Side-chain edits in a minibinder against an FGGY-family carbohydrate kinase

The target is an FGGY-family carbohydrate kinase from Pseudoramibacter alactolyticus.

Target sequence: MTADTNQATLWRAVLEAIGYEYMGVTDTYRTGSVDLSQITVTEGGSRSDLWNQIKADMLDSMVTTLQKSGGAVMTNVVIAAYAVGDITDLKGAFDTWLAVKKVYKPNPENTAYYRKIYNMRTKLIHEEMQSSFNLLEKIRNEKI

Starting binder sequence: SFESLTRAAATGNLLALTEDPEERRRIYREGLREARREGDDARAAIIRQHYDLARAGMVILVALLEDDDGRVTLIISLGRRSR

Folding the sequences together gives this model.
Amino acid sequence: MTADTNQATLWRAVLEAIGYEYMGVTDTYRTGSVDLSQITVTEGGSRSDLWNQIKADMLDSMVTTLQKSGGAVMTNVVIAAYAVGDITDLKGAFDTWLAVKKVYKPNPENTAYYRKIYNMRTKLIHEEMQSSFNLLEKIRNEKI
Amino acid sequence: SFESLTRAAATGNLLALTEDPEERRRIYREGLREARREGDDARAAIIRQHYDLARAGMVILVALLEDDDGRVTLIISLGRRSR
């Protein structure tokens, strides 16, 4: 076990923490009775195979990456412009740069693992953090 | 429905883009009032979550795109406001 291994474990934990925020958002939208066939996440880490696979597994959905670099900035500009009425055709605005680069498919076993951890995390938040130590120990003891 | 989720996303994006806490609360209350008036529990739940995230300093922007086959793509962009 080296500093590189410890750094990789810490980096994965940070990525997973971000992923749990995405799970909260996608769970809420799924309650709206719409079949979410695809999730596109745009942010600075979109080139990482590891991160994209984690997102697919956590969200239980195919995750696509985009050909264009800087996609997070462009996505924010388009959504903000749409929100204030500067553009009215959201799909048309995205069509020119939503070219798919790669698709990541969820691994059912990993999806089940992340769902279990997410449910425990949600319960822990309600029960005042006593279980946060147990959750962190469980994450440290389990392997991909 | 797609229309209901699109309206929820629109309110959520305004919440994320509004820095003034009083204006954010006004947008939230009006969005909730409209959803409740229409009996749209799913939209109300989504708006509530977006409000909580915005209050926590999360900048989450969402777009919903429907293709010709009726399949829906959710686009999520995540950031955080500086403190």

All structures and binding outcomes here are computed predictions, with no affinity measurements behind them.

The first variant applies L61I/I76R to the starting design, which is the initial reference. L61, in binder strand 1, touches target N76 and I79, while I76, in strand 2, lies against target Y22 and pairs its backbone with target T40 and T42. The variant ranks far worse, and no reliable complex is predicted. A charged arginine may fit poorly where isoleucine sat, although the two edits cannot be judged separately.

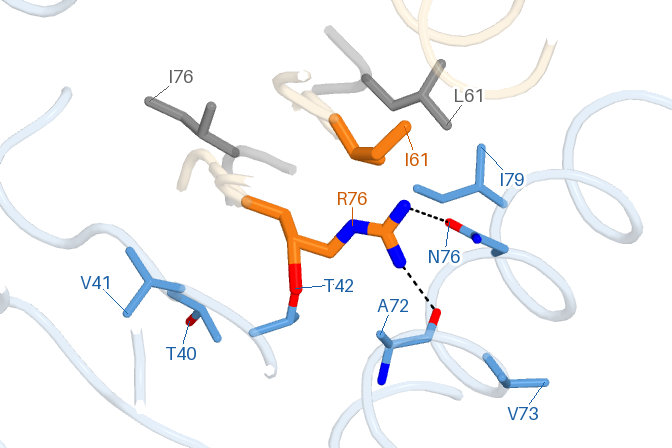
L61I/I76R, with old side chains in gray, new ones in orange and target residues, including T40, T42, N76 and I79, in blue. Here and below, any dashes link polar atoms that lie close in one sampled model; the text counts only contacts that most of the models share.

L64F enlarges a strand 1 leucine that rests against target Y29. Predicted affinity is essentially unchanged, so leucine stays. The phenylalanine keeps that contact and also reaches target V34, while other contacts come and go across the interface. The site seems to accept a larger nonpolar group without rewarding it.

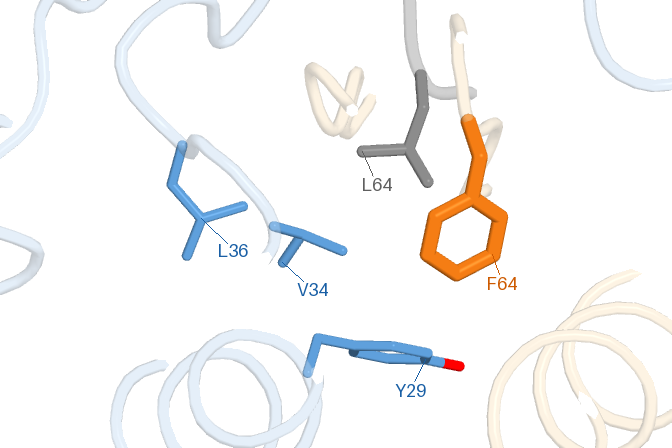
L64F beside target Y29, V34 and L36.

L64W puts tryptophan in place of the same leucine next to target Y29. The calculation disfavors this edit and cannot place the binder with confidence. Since leucine and phenylalanine both fit, the double ring probably exceeds the available space.

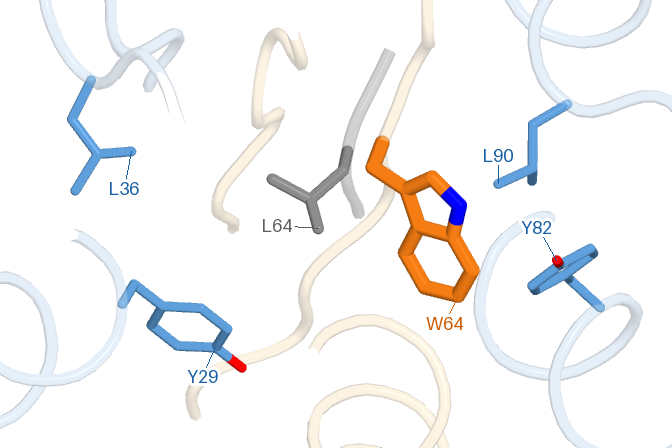
L64W with target Y29, L36, Y82 and L90.

Q49H changes a helix 3 glutamine that hydrogen-bonds to target T28 and to the backbone of target G24. Predicted affinity increases, and this variant becomes the reference. Histidine lies against target G24 and V25, suggesting that a flat ring covers this helical surface well, where glycine leaves room for a close approach. The gain comes despite the loss of both glutamine hydrogen bonds and of a backbone bond from binder S1 to target G32.

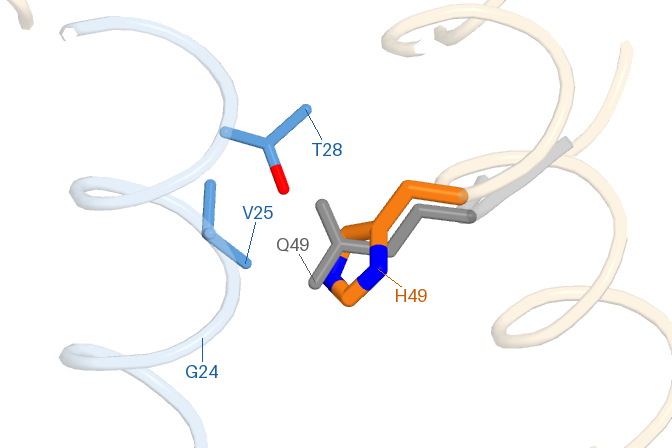
Q49H near target G24, V25 and T28.

N13T/V62E alters two separate sites. N13, in helix 1, only grazes target I79 and A83, and V62, in strand 1, contacts target Y29. The pair is strongly favored by the calculation, and both edits are carried forward. Threonine settles against target I79 and A83, and glutamate hydrogen-bonds to target Y22 and Y29. Binder A9 and H50 lose contact with target Y29, while binder H49 gains a hydrogen bond to target T28. The threonine methyl plausibly suits a nonpolar patch, and a carboxylate is a good partner for two tyrosine hydroxyls, but the share due to each edit is unknown.

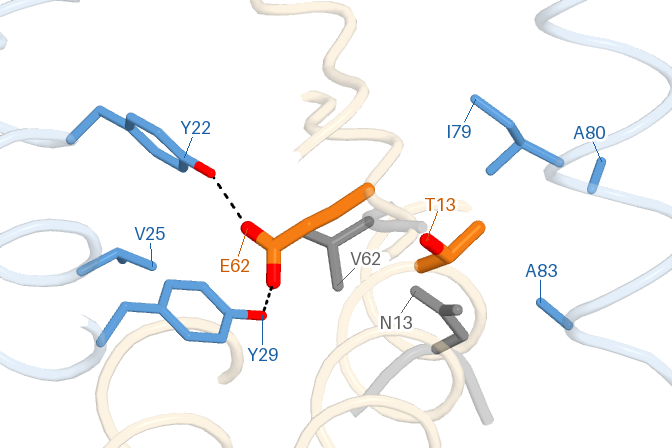
N13T/V62E with target Y22, Y29, I79 and A83.

L78I changes a strand 2 leucine that touches target Y22, W51 and K55 and makes a backbone hydrogen bond with target E43. The variant ranks about level with the reference and is not adopted. Of those partners, isoleucine retains only W51, so the others may contribute little at this position.

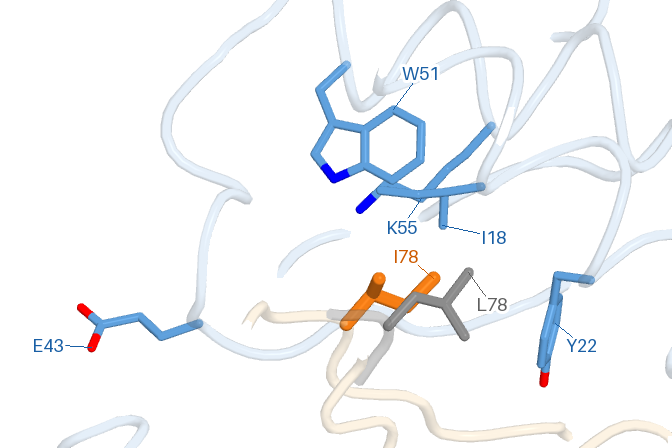
L78I among target Y22, E43, W51 and K55.

T6Q replaces a helix 1 threonine that sits against target Y82. The edit is predicted to improve binding and joins the reference. Glutamine makes only glancing contact with target Y82 and L90, and binder L5 loses its contact with target V34. These contacts do not explain the improvement.

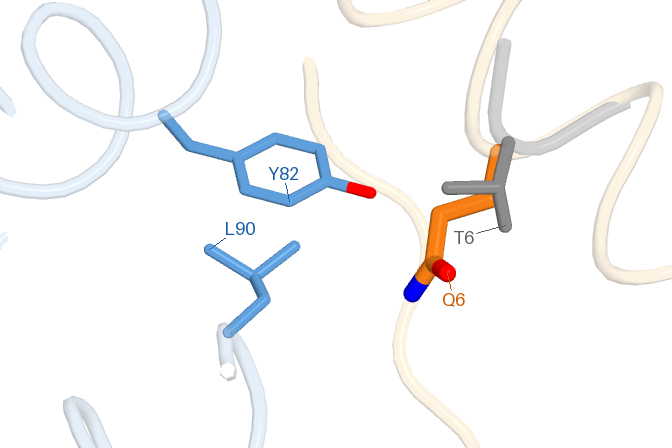
T6Q next to target Y82 and L90.

L74Q/S77P makes two edits in strand 2. Binder L74 nestles among target Y29, L36 and I39 and pairs its backbone with target T40, whereas binder S77 just brushes target T42, E43 and N76. The combination is predicted to be severely damaging, and no dependable bound arrangement emerges. Either edit could be responsible: glutamine brings a polar amide into a hydrophobic cluster, and proline removes a backbone NH and can distort a strand.

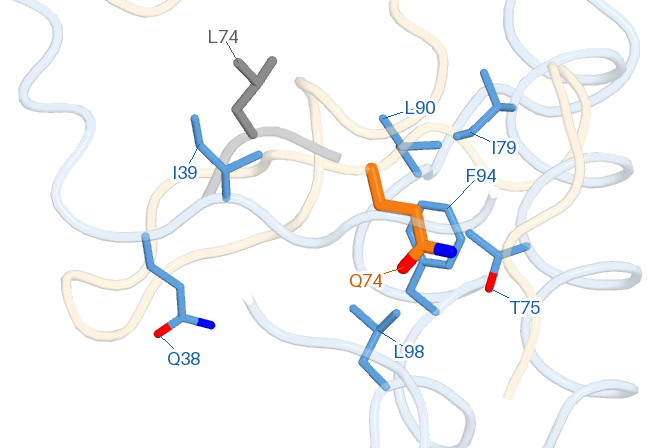
L74Q, overlaid on the earlier design's pose, with target Q38, I39, I79 and F94.

In L5D/L17F, both edits fall in helix 1, where binder L5 touches target Y29 and binder L17 touches target A80. Predicted affinity decreases. Aspartate contacts target Y29 and V34, and phenylalanine remains on target A80. Binder L64 shifts from target Y29 to V34, and binder H49 loses its hydrogen bond to target T28. A charge beside nonpolar groups may be costly, or the larger ring may displace the helix.

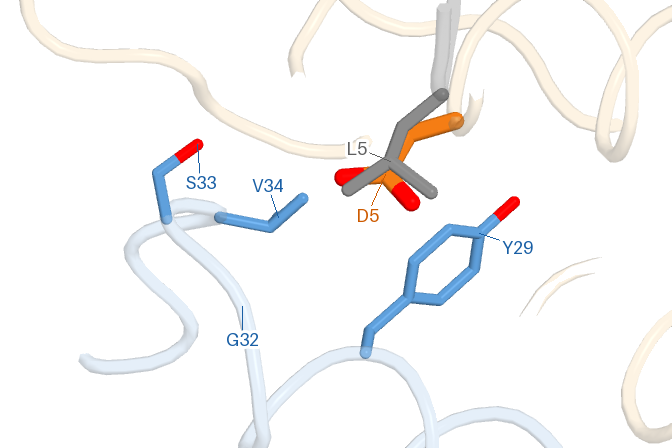
L5D with target Y29, G32, S33 and V34.

A42K/I75F changes a helix 3 alanine at the fringe of target T28 and G32, along with a strand 2 isoleucine that contacts target T40, I79, F94 and L98. The pair is predicted to be tolerated, with no gain, and the reference stands. Lysine hydrogen-bonds to target T31 and leans on G32 beside it. Phenylalanine keeps target T40 and L98 but trades target I79 and F94 for T75. The edits may each be neutral, or their effects may cancel.

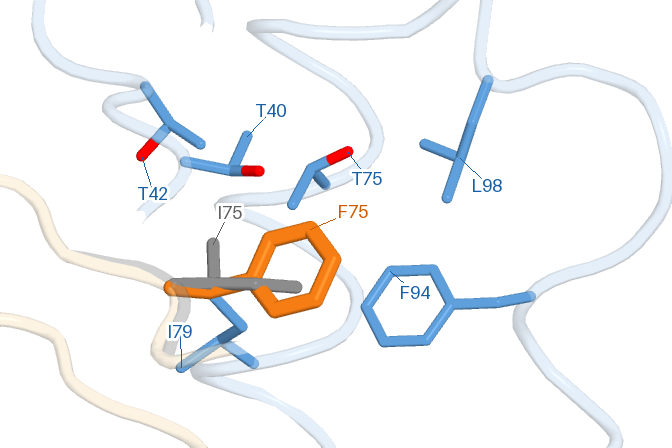
I75F surrounded by target T40, T75, I79, F94 and L98.

A9K/D67G replaces two residues with only marginal contacts, A9 in helix 1 near target Y29 and D67 in strand 1 near target K91. The calculation strongly disfavors the variant. Lysine merely skims target Y29 and Y82, and glycine has no stable partner. Binder D68 loses its salt bridge to target K91, and binder H49 its hydrogen bond to target T28. Glycine may loosen the end of the strand, or lysine may crowd a site suited to a small residue. Positions that contribute little direct contact can still matter.

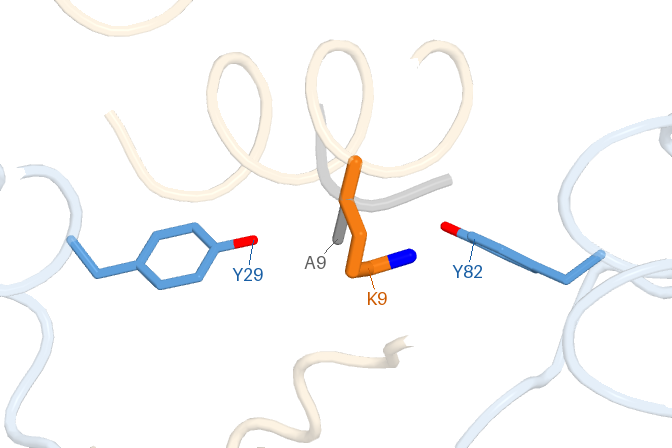
A9K near target Y29 and Y82.

L65F substitutes a ring for a strand 1 leucine lying on target L90 and F94. The ranking hardly moves, and leucine is retained. Phenylalanine holds both contacts and extends to target L98, which suggests that the patch has spare room but is already adequately covered.

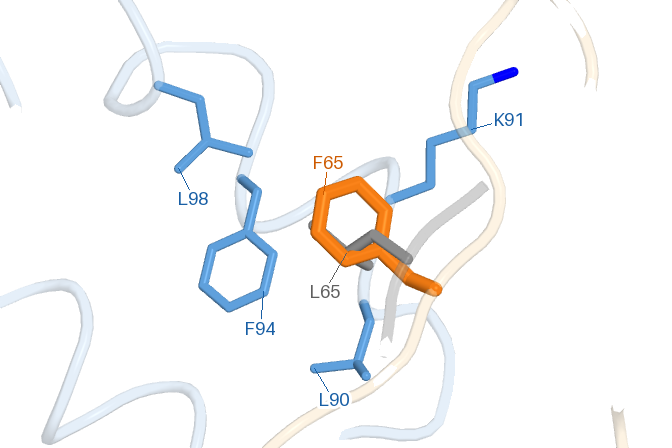
L65F beside target L90, K91, F94 and L98.

A63P edits a strand 1 alanine that faces target I79. It is predicted to impair binding severely, leaving the binder's placement uncertain. Proline cannot donate a backbone hydrogen bond and restricts the chain's geometry, so it probably disrupts the strand that presents binder E62, L64 and L65 to the target.

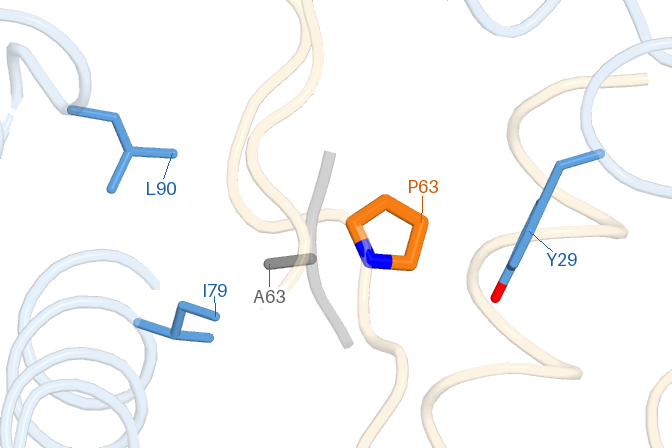
A63P with target Y29, I79 and L90.

E62P/L65V acts on the same strand, where binder E62 hydrogen-bonds to target Y22 and Y29 and binder L65 touches target L90 and F94. Predicted affinity decreases sharply. Proline still meets target Y29 but makes neither hydrogen bond, while valine keeps the leucine's partners and adds target K91. Lost hydrogen bonds and a strained backbone at position 62 are a likely cause, though a cost from valine cannot be excluded.

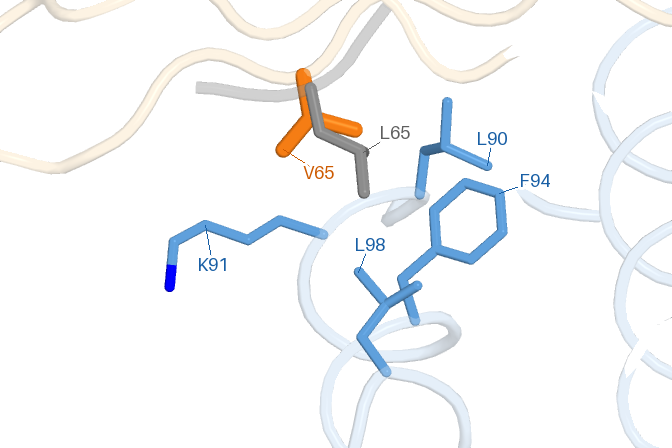
L65V with target L90, K91, F94 and L98.

V72I adds one carbon to a strand 2 valine in contact with target V34. The calculation shows no clear preference, so valine stays. Isoleucine has only faint contact with target V34 and D35, implying that a snug fit here is of minor importance.

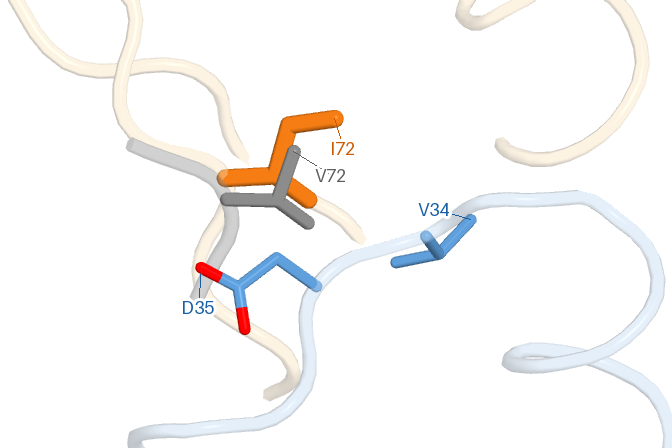
V72I next to target V34 and D35.

I76L moves the branch point of a strand 2 side chain that touches target Y22, I39 and V41, at a position whose backbone pairs with target T40 and T42. The edit is predicted to be neutral and is not kept. Leucine loses target V41 but preserves the other two contacts and the backbone bonds. Either medium-sized aliphatic residue appears compatible with the strand pairing.

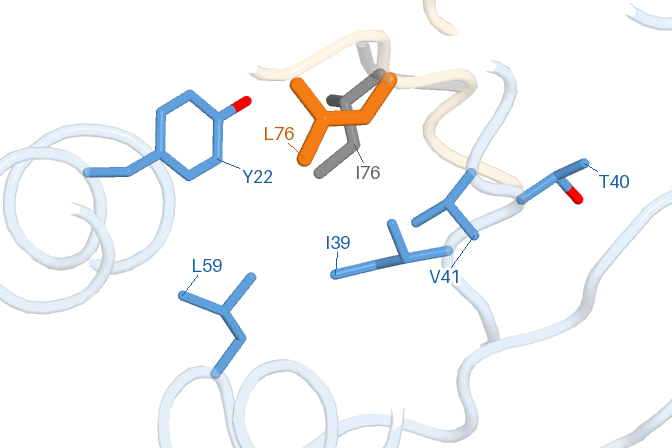
I76L among target Y22, I39, T40 and V41.

R71K exchanges one basic residue for another in strand 2, where the arginine has no persistent target contact. Predicted affinity stays about the same, and the reference is unchanged. Lysine forms a hydrogen bond to target Q38, but such a bond from a flexible side chain may gain little over bonding to water.

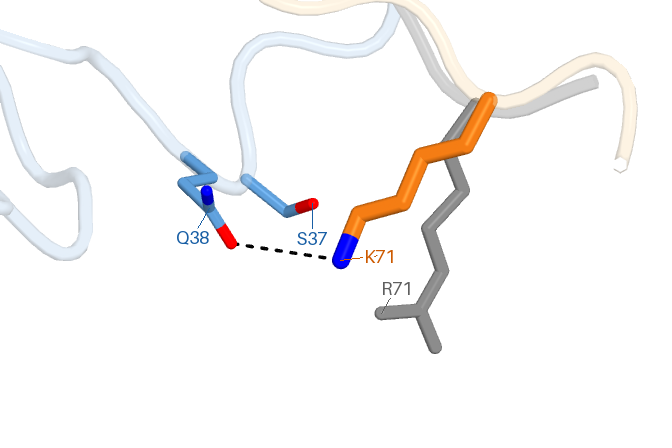
R71K near target S37 and Q38.

A10E/I76W replaces a helix 1 alanine resting on target Y82 and the strand 2 isoleucine that meets target Y22, I39 and V41. The variant ranks far worse. Glutamate adds a hydrogen bond to target Y82, and tryptophan reaches further, to target K55 and L59. However, the backbone bonds from position 76 to target T42 disappear, and binder L74 and I75 lose contact with target L36 and T40, respectively. The bulky ring may pry the paired strands apart, although the new charge at position 10 could also carry a cost.

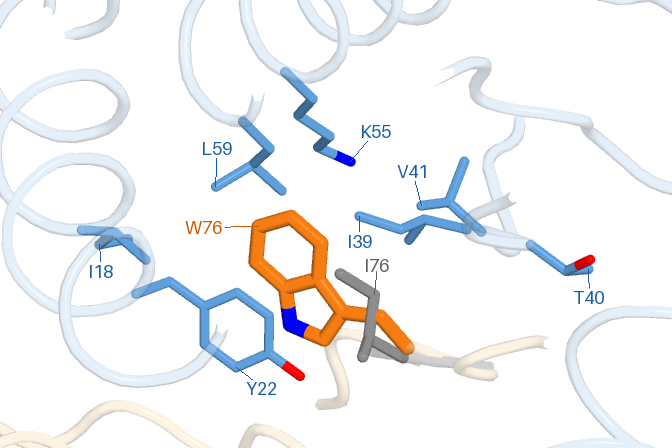
I76W with target Y22, I39, V41, K55 and L59.

The best design overall carries T6Q/N13T/Q49H/V62E. It ranks far better than the start, and its interface is predicted with confidence.

Final binder sequence: SFESLQRAAATGTLLALTEDPEERRRIYREGLREARREGDDARAAIIRHHYDLARAGMVILEALLEDDDGRVTLIISLGRRSR

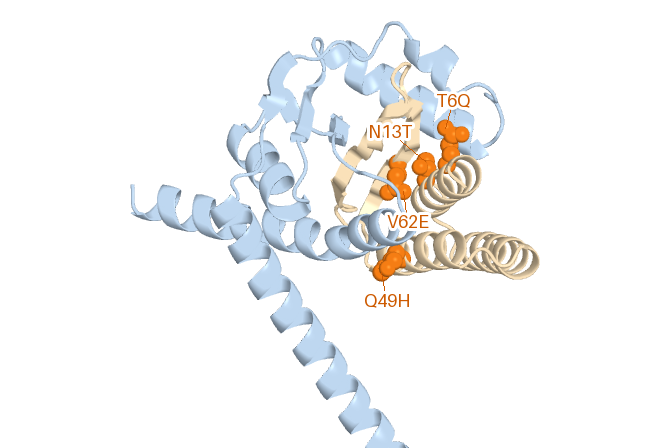
The whole final complex, with the target in pale blue, the binder in pale orange and side chains that differ from the start as orange spheres.

Against this target, the predictions favor a binder whose strand 2 pairs with the backbone of target T40 and T42, supported by medium-sized hydrophobic side chains at binder positions 74 and 76. Nonpolar residues at binder positions 64, 65, 75 and 78 cover the surrounding surface, and the modest hydrophobic swaps tolerated there bring no gain. The calculation prefers histidine at position 49, against target G24 and V25, and glutamine at position 6, for reasons that remain unclear. Its strongest gain comes from two residues introduced together: glutamate at position 62, bridging target Y22 and Y29, and threonine at position 13, on target I79 and A83.

The predictions argue against proline in the strands, most directly at binder position 63, and against tryptophan at position 64. Paired edits also suggest, less certainly, avoiding arginine or tryptophan at position 76 and a polar residue at position 74, while L5D/L17F and A9K/D67G are disfavored as combinations. Extra contacts alone do not raise predicted affinity, and the favored designs fit the target's surface while keeping the strand pairing intact.